# Designing a minibinder against 4-carboxymuconolactone decarboxylase

An arginine on one of the target's helices, with small alanines a turn away on either side, was the landmark of this site. Its long side chain offered a binder both a positive charge to pair with and a surface to lie against. The target was 4-carboxymuconolactone decarboxylase from Rhodobacterales, and the binder was a three-helix miniprotein of 77 residues.

Target sequence: MSERMKQGMATRRRVLGNAHVDRAEAAKDGFDAPFQEMITEAAWGHVWSRGTITDRERSMLTIALLAGLGNDAELALHVRATANTGASREDVLEALMHVAIYAGVPRANHAIGIAKRTFEEMGAA

Starting binder: DLREFTLRMFEDAKRIAKELRDAGIAGPQYSDEEFLSRATDFITDYVYNERKKNPDLSYEELLRIAAEIVRKVFRRR

Here is the predicted structure of the unmutated complex.
């Protein structure tokens, strides 16, 4: 295993949490393993592991992009990830206000609904 | 092993989420698809994390507790 892959896996666990990563690793098989390994190295090893900006800031960027693209499941995942990255509820709202301006108010409203449900679920745990 | 436990936990969480959906637990803010996905993730994460924090609680008790929390949190607003 490359050093970048080791770092990518560690960063992935730090950001998304061990429960999520253990599930993803358990579900991985011969069909998708090359893709999952490439993404772990690329996204987590090469991008998220950079120190130029913080995990908090990366969360805000990621949430805005996912909300703007309409990827609801990944958005919910990354809202849950804010417990690990340090982005506050206020930070999430700020990101979604940017989505309203640059991707549209209906898109942002939809994403706000997802964020609210996700925060409520996190608080109950 | 850990992989087998993780897959079993996920399958049990899916079964429980379906039972709760069939019992009419999901509030109107959730489509069926959204409820099943989010409830399954919630139950799985809860059992995974709480099992480590509360080793005296059995796996089955953790599933019951998670389901009860889903009943309260995912209800009508």
């Amino acid at each position: 295993m490359s050093e970048r892959m080791k770092q990518g896996m560690a960063t992935r666990r730090r950001v998304l949490g061990n429960a999520h990563v253990d599930r993803a690793e358990a579900a991985k098989d011969g069909f998708d393993a090359p893709f999952q390994e490439m993404i772990t190295e690329a996204a987590w090893g090469h991008v998220w592991s950079r120190g130029t900006i913080t995990d908090r800031e990366r969360s805000m960027l990621t949430i805005a992009l996912l909300a703007g693209l309409g990827n609801d499941a990944e958005l919910a995942l990354h809202v849950r990830a804010t417990a690990n990255t340090g982005a506050s509820r206020e930070d999430v709202l700020e990101a979604l206000m940017h989505v309203a301006i640059y991707a549209g108010v209906p898109r942002a409203n939809h994403a706000i609904g997802i964020a609210k449900r996700t925060f409520e679920e996190m608080g109950a745990a | 092993d850990l992989r087998e436990f993780t897959l079993r936990m996920f399958e049990d969480a899916k079964r429980i989420a379906k039972e709760l959906r069939d019992a009419g637990i999901a509030g109107p803010q959730y489509s069926d698809e959204e409820f099943l996905s989010r409830a399954t993730d919630f139950i799985t994460d809860y059992v995974y994390n709480e099992r480590k924090k509360n080793p005296d609680l059995s796996y089955e008790e953790l599933l019951r507790i998670a389901a009860e929390i889903v009943r309260k949190v995912f209800r009508r607003r």

Nothing here was measured: the structures were predicted, and each outcome reflects a model's assessment of the predicted interface.

That arginine was the target's R23, between A19 and A26. The binder also reached the target's R80 and a second patch running from R117 to A125. Each step made two changes to the current lead, the best design up to that point, and was compared with it.

## The binder's middle helix and its neighbors

The first step changed T to Y at position 44, in the middle helix, and R to K at position 77, the binder's last residue. The threonine had rested against the target's R23, and the arginine had formed a salt bridge with the target's E120. The variant ranked far higher and became the current lead.

The tyrosine lay against the target's A19 and R23 and hydrogen-bonded to the backbone of both. The lysine kept the bridge to E120, while the binder's D45 lost its bridge to R23. A broad ring covering more of the target helix was the likeliest source of the gain, although neither change was tried alone.

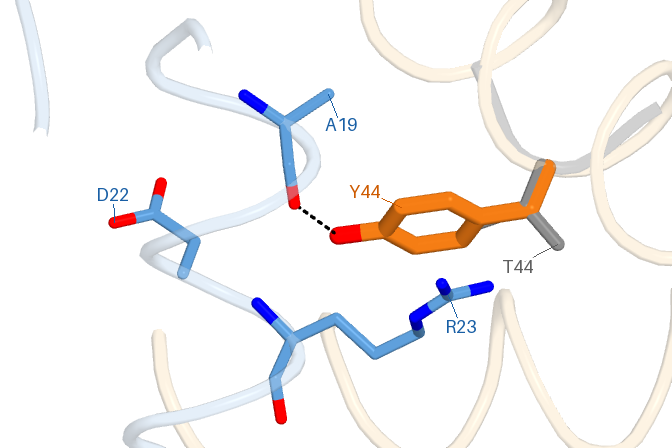
T to Y at binder position 44 beside the target's A19, D22 and R23, with the old side chain in gray, the new one in orange and target residues in blue. Here and below, any dashes link polar atoms that lie close in one sampled model; the description keeps to bonds found in a majority of the models.

Next came F to L at position 10, in the first helix, and Y to F at position 44. Both old rings had touched the target's R23, with the tyrosine also contacting A19 and making its backbone hydrogen bonds. The ranking hardly moved, and the lead stayed.

Leucine still reached R23. Phenylalanine still covered A19 and R23 without the hydrogen bonds, and the binder's D45 regained its salt bridge. This suggested that the ring mattered more than its hydroxyl, though the restored bridge might have hidden a cost.

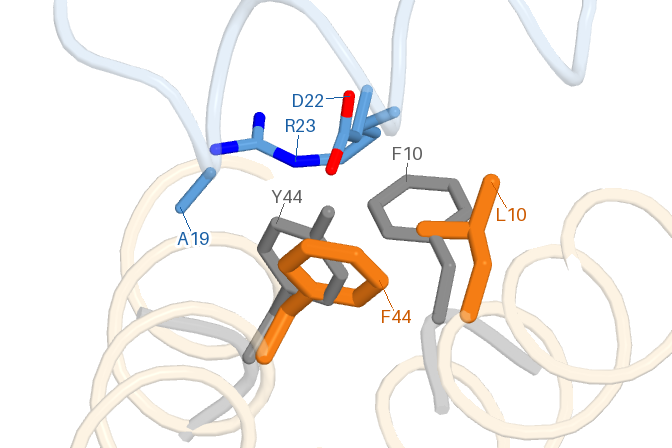
Y to F at binder position 44 and F to L at position 10, with the target's A19, D22 and R23.

The third step changed R to E at position 3 and R to E at position 38. In the first helix, R3 had leaned on the target's A26 and hydrogen-bonded to the backbone of A26 and K28. In the middle helix, R38 had bonded to the target's T118 and paired with E121, despite sitting near the positive R117. By the model, this variant was much less likely to bind.

It could not be placed reliably on the target, so its contacts were unknown. Glutamate presumably could not donate the hydrogen bonds that arginine had, and at position 38 it would have faced the like charge of E121.

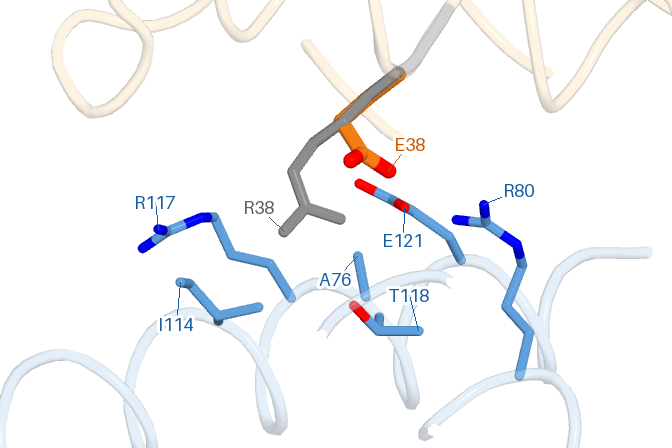
R to E at binder position 38, laid onto the earlier design's pose, with the target's A76, R80, I114, R117, T118 and E121.

Within the middle helix, the following step changed E to Q at position 34 and F to Y at position 42. The glutamate had formed a salt bridge with the target's R117, and the phenylalanine had nestled against the target's E121, A124 and A125. The pair ranked far lower.

Again the model settled on no trustworthy arrangement. Glutamine removed a complementary charge, and tyrosine may have pushed a hydroxyl into a spot with no room for it. Either could have been responsible.

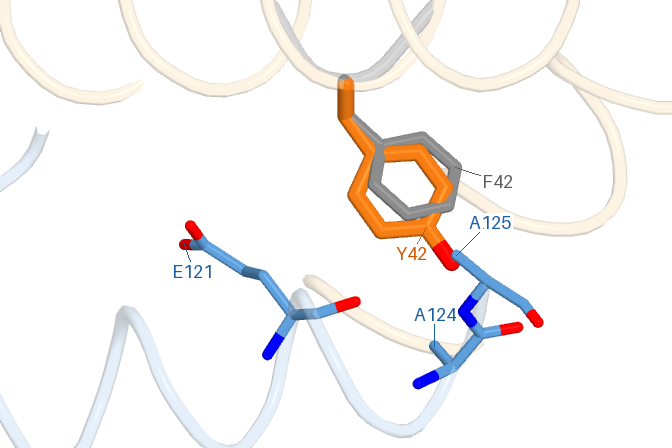
F to Y at binder position 42, laid onto the earlier design's pose, with the target's E121, A124 and A125.

## The flanking helices and the face around the target's R23

Step five changed T to V at position 6 and I to K at position 69. The threonine, in the first helix, had sat against the target's D22, R23 and A26. The isoleucine, in the third helix, had only grazed the target's A124. The model judged this design more likely to bind, and it took over as the current lead.

Valine kept the same neighbors, while lysine hydrogen-bonded to the backbone of A124. The binder's Y44 gave up its bond to the R23 backbone. Replacing a hydroxyl with a methyl group plausibly suited a close contact with alanine, and the lysine's new bond might also have helped.

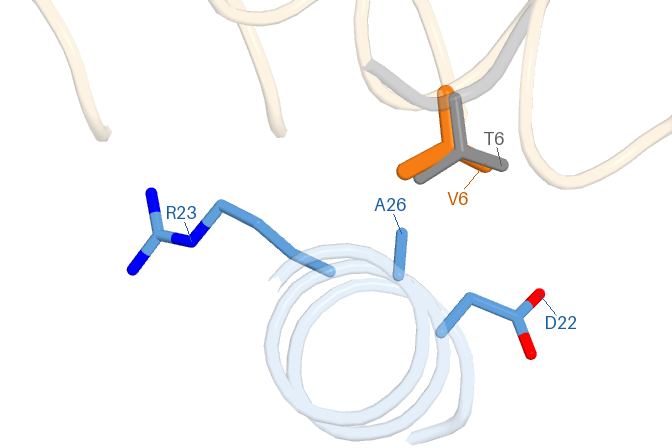
T to V at binder position 6, with the target's D22, R23 and A26.

Then came R to M at position 3 and Y to H at position 44. The arginine had touched the target's A26 and bonded to its backbone. The tyrosine had covered the target's A19 and R23 and bonded to the backbone of A19. This design fell far below the lead in rank.

Methionine touched A26 but made no hydrogen bond. Histidine still met A19 and R23, now bonding to R23, and the binder's D45 regained its bridge. These gains apparently did not make up for the lost bond at position 3, the smaller and more polar ring at position 44, or both.

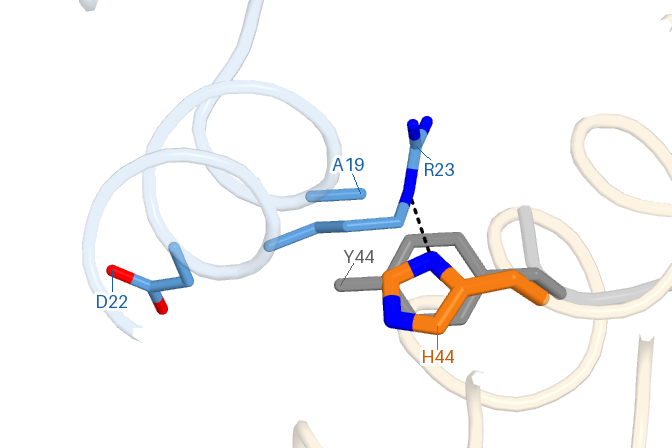
Y to H at binder position 44, with the target's A19, D22 and R23.

The seventh step combined L to E at position 2 with Y to Q at position 44. The leucine had just brushed the target's D22, and the tyrosine had spanned A19 and R23. Binding became much less likely, by the model.

The glutamate put a negative charge beside D22. Glutamine touched and hydrogen-bonded to R23 but no longer covered A19. Charge repulsion and the missing ring were both reasonable explanations.

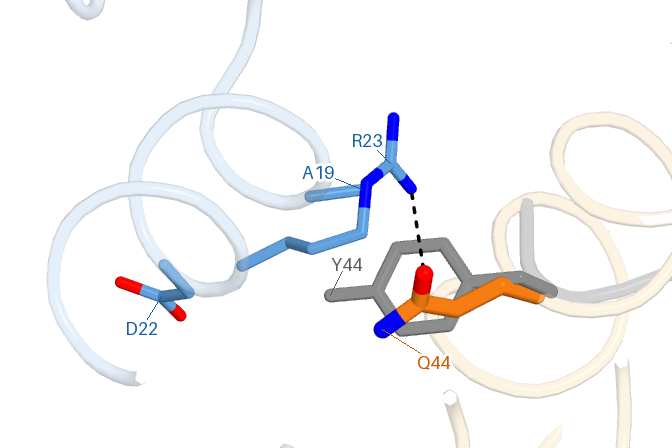
Y to Q at binder position 44, with the target's A19, D22 and R23.

## Charged residues across the interface

Step eight changed R to F at position 3 and D to R at position 41. The arginine had held the target's A26 backbone, and the aspartate, in the middle helix, had formed salt bridges with the target's R23 and R80. The result ranked far lower.

The prediction gave no dependable placement. An arginine at position 41 would have brought positive charge between target arginines, a likely source of repulsion, and phenylalanine could not supply the hydrogen bond at position 3.

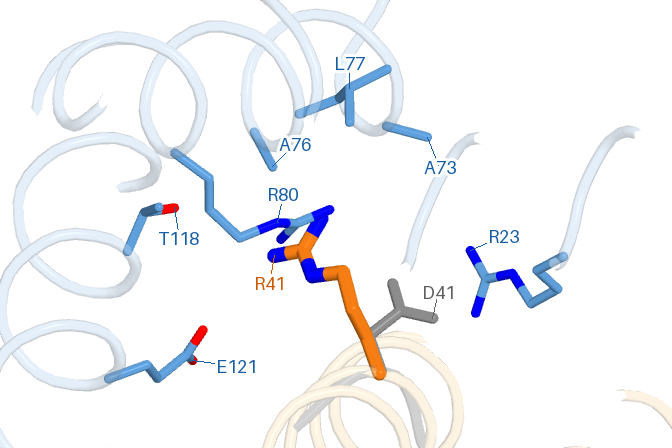
D to R at binder position 41, laid onto the earlier design's pose, with target residues including R23, R80, T118 and E121.

The next changes were R to K at position 3, where arginine had bonded to the target's A26, and E to K at position 34, where glutamate had paired with the target's R117. By the model, the variant was far less likely to bind.

K3 touched A26 without the hydrogen bond, so positive charge alone did not reproduce arginine's contact. K34 lost the salt bridge and only skimmed the target's D72, and the binder's R38 no longer lay against E121. Reversing the charge beside R117 may have disturbed that whole patch.

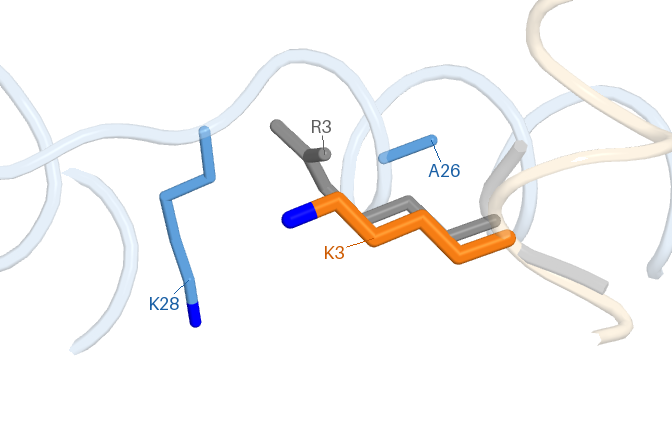
R to K at binder position 3, with the target's A26 and K28.

Step ten paired Y to F at position 44 with V to K at position 73. The tyrosine had contacted the target's A19 and R23, and the valine, in the third helix, had fitted against the target's E121 and A124. The design ranked lower and was set aside.

Phenylalanine kept the contacts with A19 and R23 but lost the backbone bond. Lysine touched E121 and bonded to its backbone, yet left A124, and the binder's F42 lost contact with E121, A124 and A125. Since F44 had been tolerated in an earlier design, suspicion fell on the lysine, which seemed to loosen a nonpolar cluster.

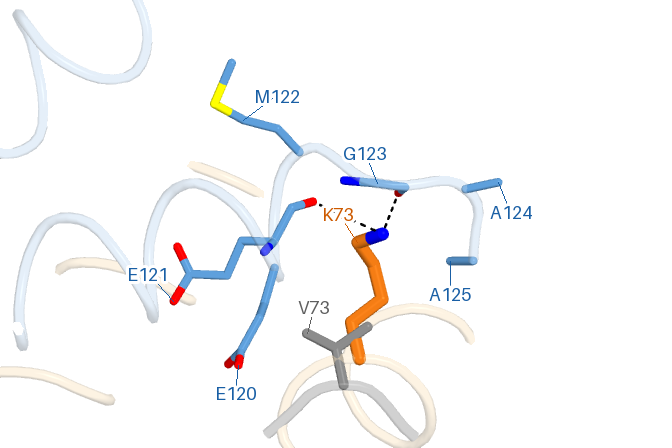
V to K at binder position 73, with the target's E120 through A125.

There followed I to L at position 16 and E to D at position 34. The isoleucine, in the first helix, had made no lasting contact with the target, while the glutamate had bridged to the target's R117. The variant ranked about level with the lead and did not replace it.

Leucine also stayed clear of the target, and aspartate preserved the bridge. Position 34 appeared to tolerate a shorter side chain as long as it was acidic.

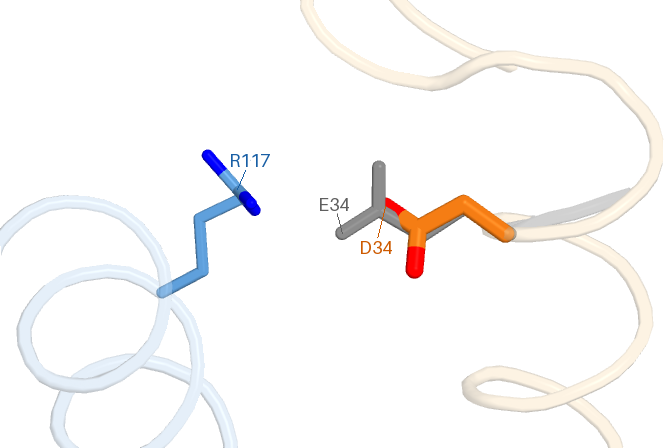
E to D at binder position 34, with the target's R117.

## Along the middle helix and the loop before it

The twelfth step changed R to F at position 38 and Y to H at position 44. The arginine had bonded to the target's T118 and paired with E121, close to the like charges of R80 and R117. The tyrosine had covered the target's A19 and R23. The rank dropped steeply.

The model was unsure where this binder sat. Phenylalanine would have relieved the crowding of positive charges but forfeited the polar bonds, and histidine shrank the ring at position 44, so both patches may have suffered.

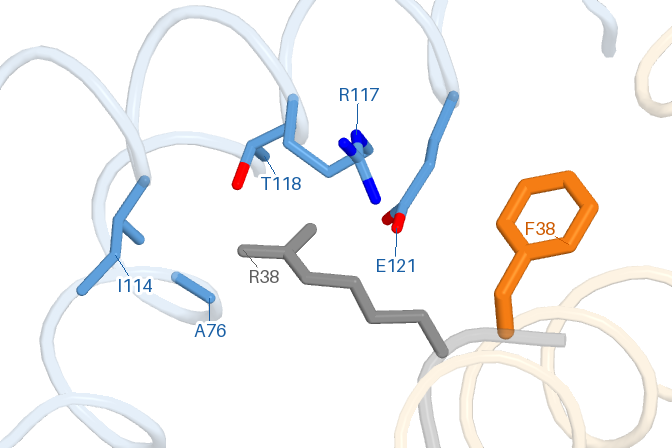
R to F at binder position 38, laid onto the earlier design's pose, with the target's A76, I114, R117, T118 and E121.

Next were D to A at position 41 and Y to Q at position 44, replacing the salt-bridge partner of the target's R23 and R80 and the ring over its A19 and R23. The model rated binding much less likely.

Alanine made only slight contact with R23. Glutamine bonded to R23 but left A19 uncovered, and the binder's F10 lost touch with R23. The binder's D45 bridged to R23 again, which seemed a poor substitute for the lost contacts.

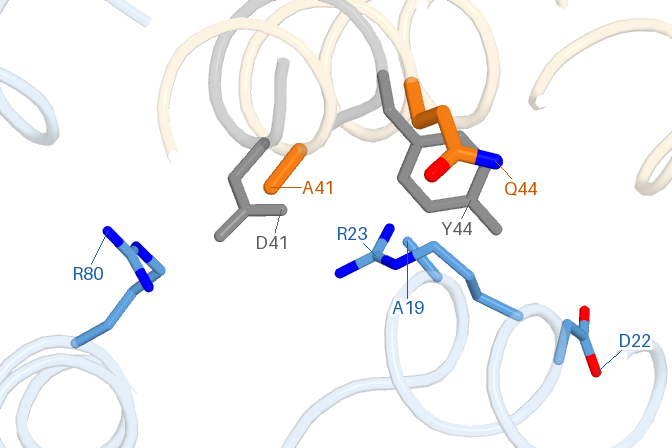
Y to Q at binder position 44 and D to A at position 41, with the target's A19, D22, R23 and R80.

Step fourteen changed Y to W at position 30 and R to Q at position 38. The tyrosine, in the loop before the middle helix, had lain against the target's R117 and hydrogen-bonded to E121. The arginine had engaged the target's T118 and E121. This variant ranked far beneath the lead.

Tryptophan stayed against R117 but lost the bond to E121. Glutamine kept the bond to T118 and touched E121 without a salt bridge, and the binder's F42 slipped off A125. Stripping E121 of these polar partners was the probable cost.

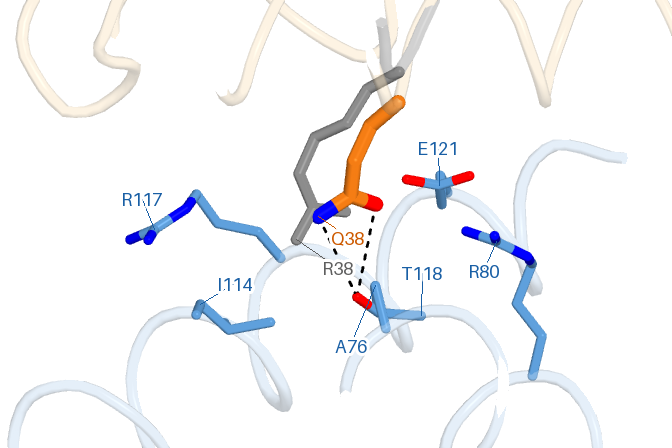
R to Q at binder position 38, with the target's A76, R80, I114, R117, T118 and E121.

## The edges of the interface

At the ends of the chain, step fifteen changed L to H at position 2 and K to R at position 77. The leucine had lightly touched the target's D22, and the lysine had bridged to the target's E120. By the model, binding was about as likely as before, so the lead remained.

Histidine hydrogen-bonded to D22, while arginine found no regular partner. The gain and loss might have canceled, or these peripheral contacts might have counted for little.

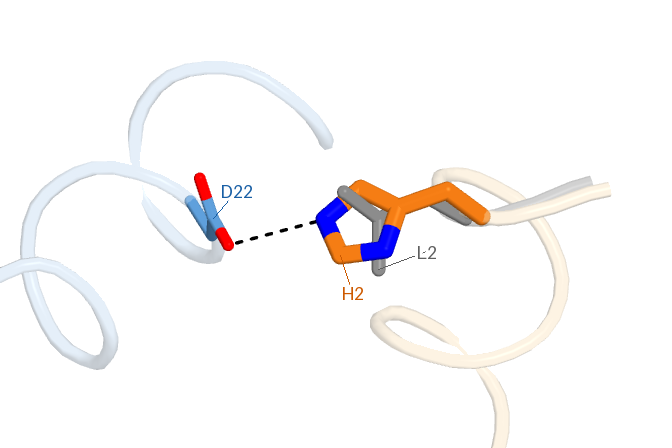
L to H at binder position 2, with the target's D22.

Step sixteen made two changes in loops, D to M at position 1 and Q to R at position 29. The aspartate had no consistent contact with the target, and the glutamine had only glanced off the target's R117. The design ranked higher and became the current lead.

Methionine made no consistent contact either. Arginine lay along R117 and formed a salt bridge with the target's E120. That new pairing was the more evident explanation, though an indirect effect from position 1 could not be excluded.

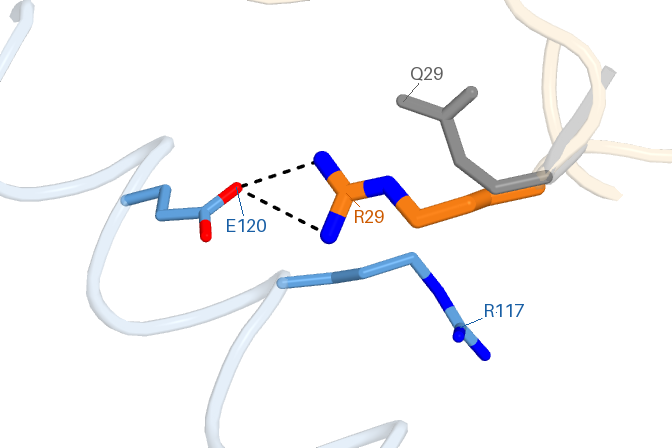
Q to R at binder position 29, with the target's R117 and E120.

Step seventeen changed E to D at position 34 and K to A at position 69. The glutamate had paired with the target's R117, and the lysine had bonded to the backbone of the target's A124. The ranking was essentially unchanged, and the lead was kept.

Aspartate again held the bridge, while alanine lost contact with the target. The lysine's bond therefore looked dispensable, hinting that V6 had contributed more to the gain in step five.

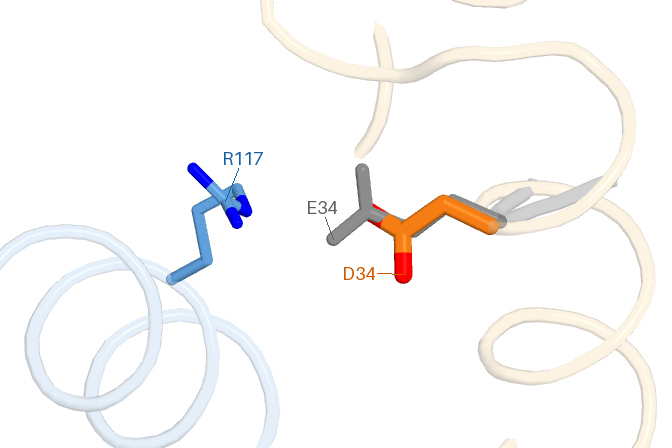
E to D at binder position 34, with the target's R117.

## The resulting design and what the target wanted

The best design came from step sixteen and carried M1, V6, R29, Y44, K69 and K77. It ranked far higher than the start, with a confidently predicted interface.

Final binder: MLREFVLRMFEDAKRIAKELRDAGIAGPRYSDEEFLSRATDFIYDYVYNERKKNPDLSYEELLRIAAEKVRKVFRRK

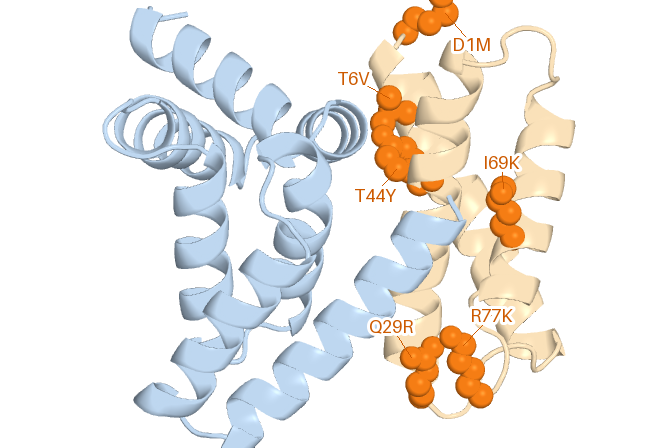
The whole final complex, with the target in pale blue, the binder in pale orange and side chains that differ from the start as orange spheres.

Because changes came in pairs, the lessons for single positions remained inferences. Around the target's A19, R23 and A26, the predictions favored a large aromatic ring at binder position 44, preferably tyrosine, and a compact nonpolar residue at position 6. They also favored arginine at position 3 to bond to the target's backbone, and aspartate at position 41 to pair with the target's R23 and R80.

At the other patch, they favored an acid of either length at binder position 34 for the target's R117, arginine at position 29 for E120, and tyrosine at position 30 with arginine at position 38 for E121. The binder's F42 and V73 supplied the nonpolar fit against the target's A124.

The things to avoid were histidine or glutamine at position 44, loss of the acids at positions 34 and 41, replacement of the arginines at positions 3 and 38, and probably polar groups at positions 42 and 73. An extra hydrogen bond often failed to raise the rank. The predictions favored designs that kept close nonpolar contact and complementary charges across both patches.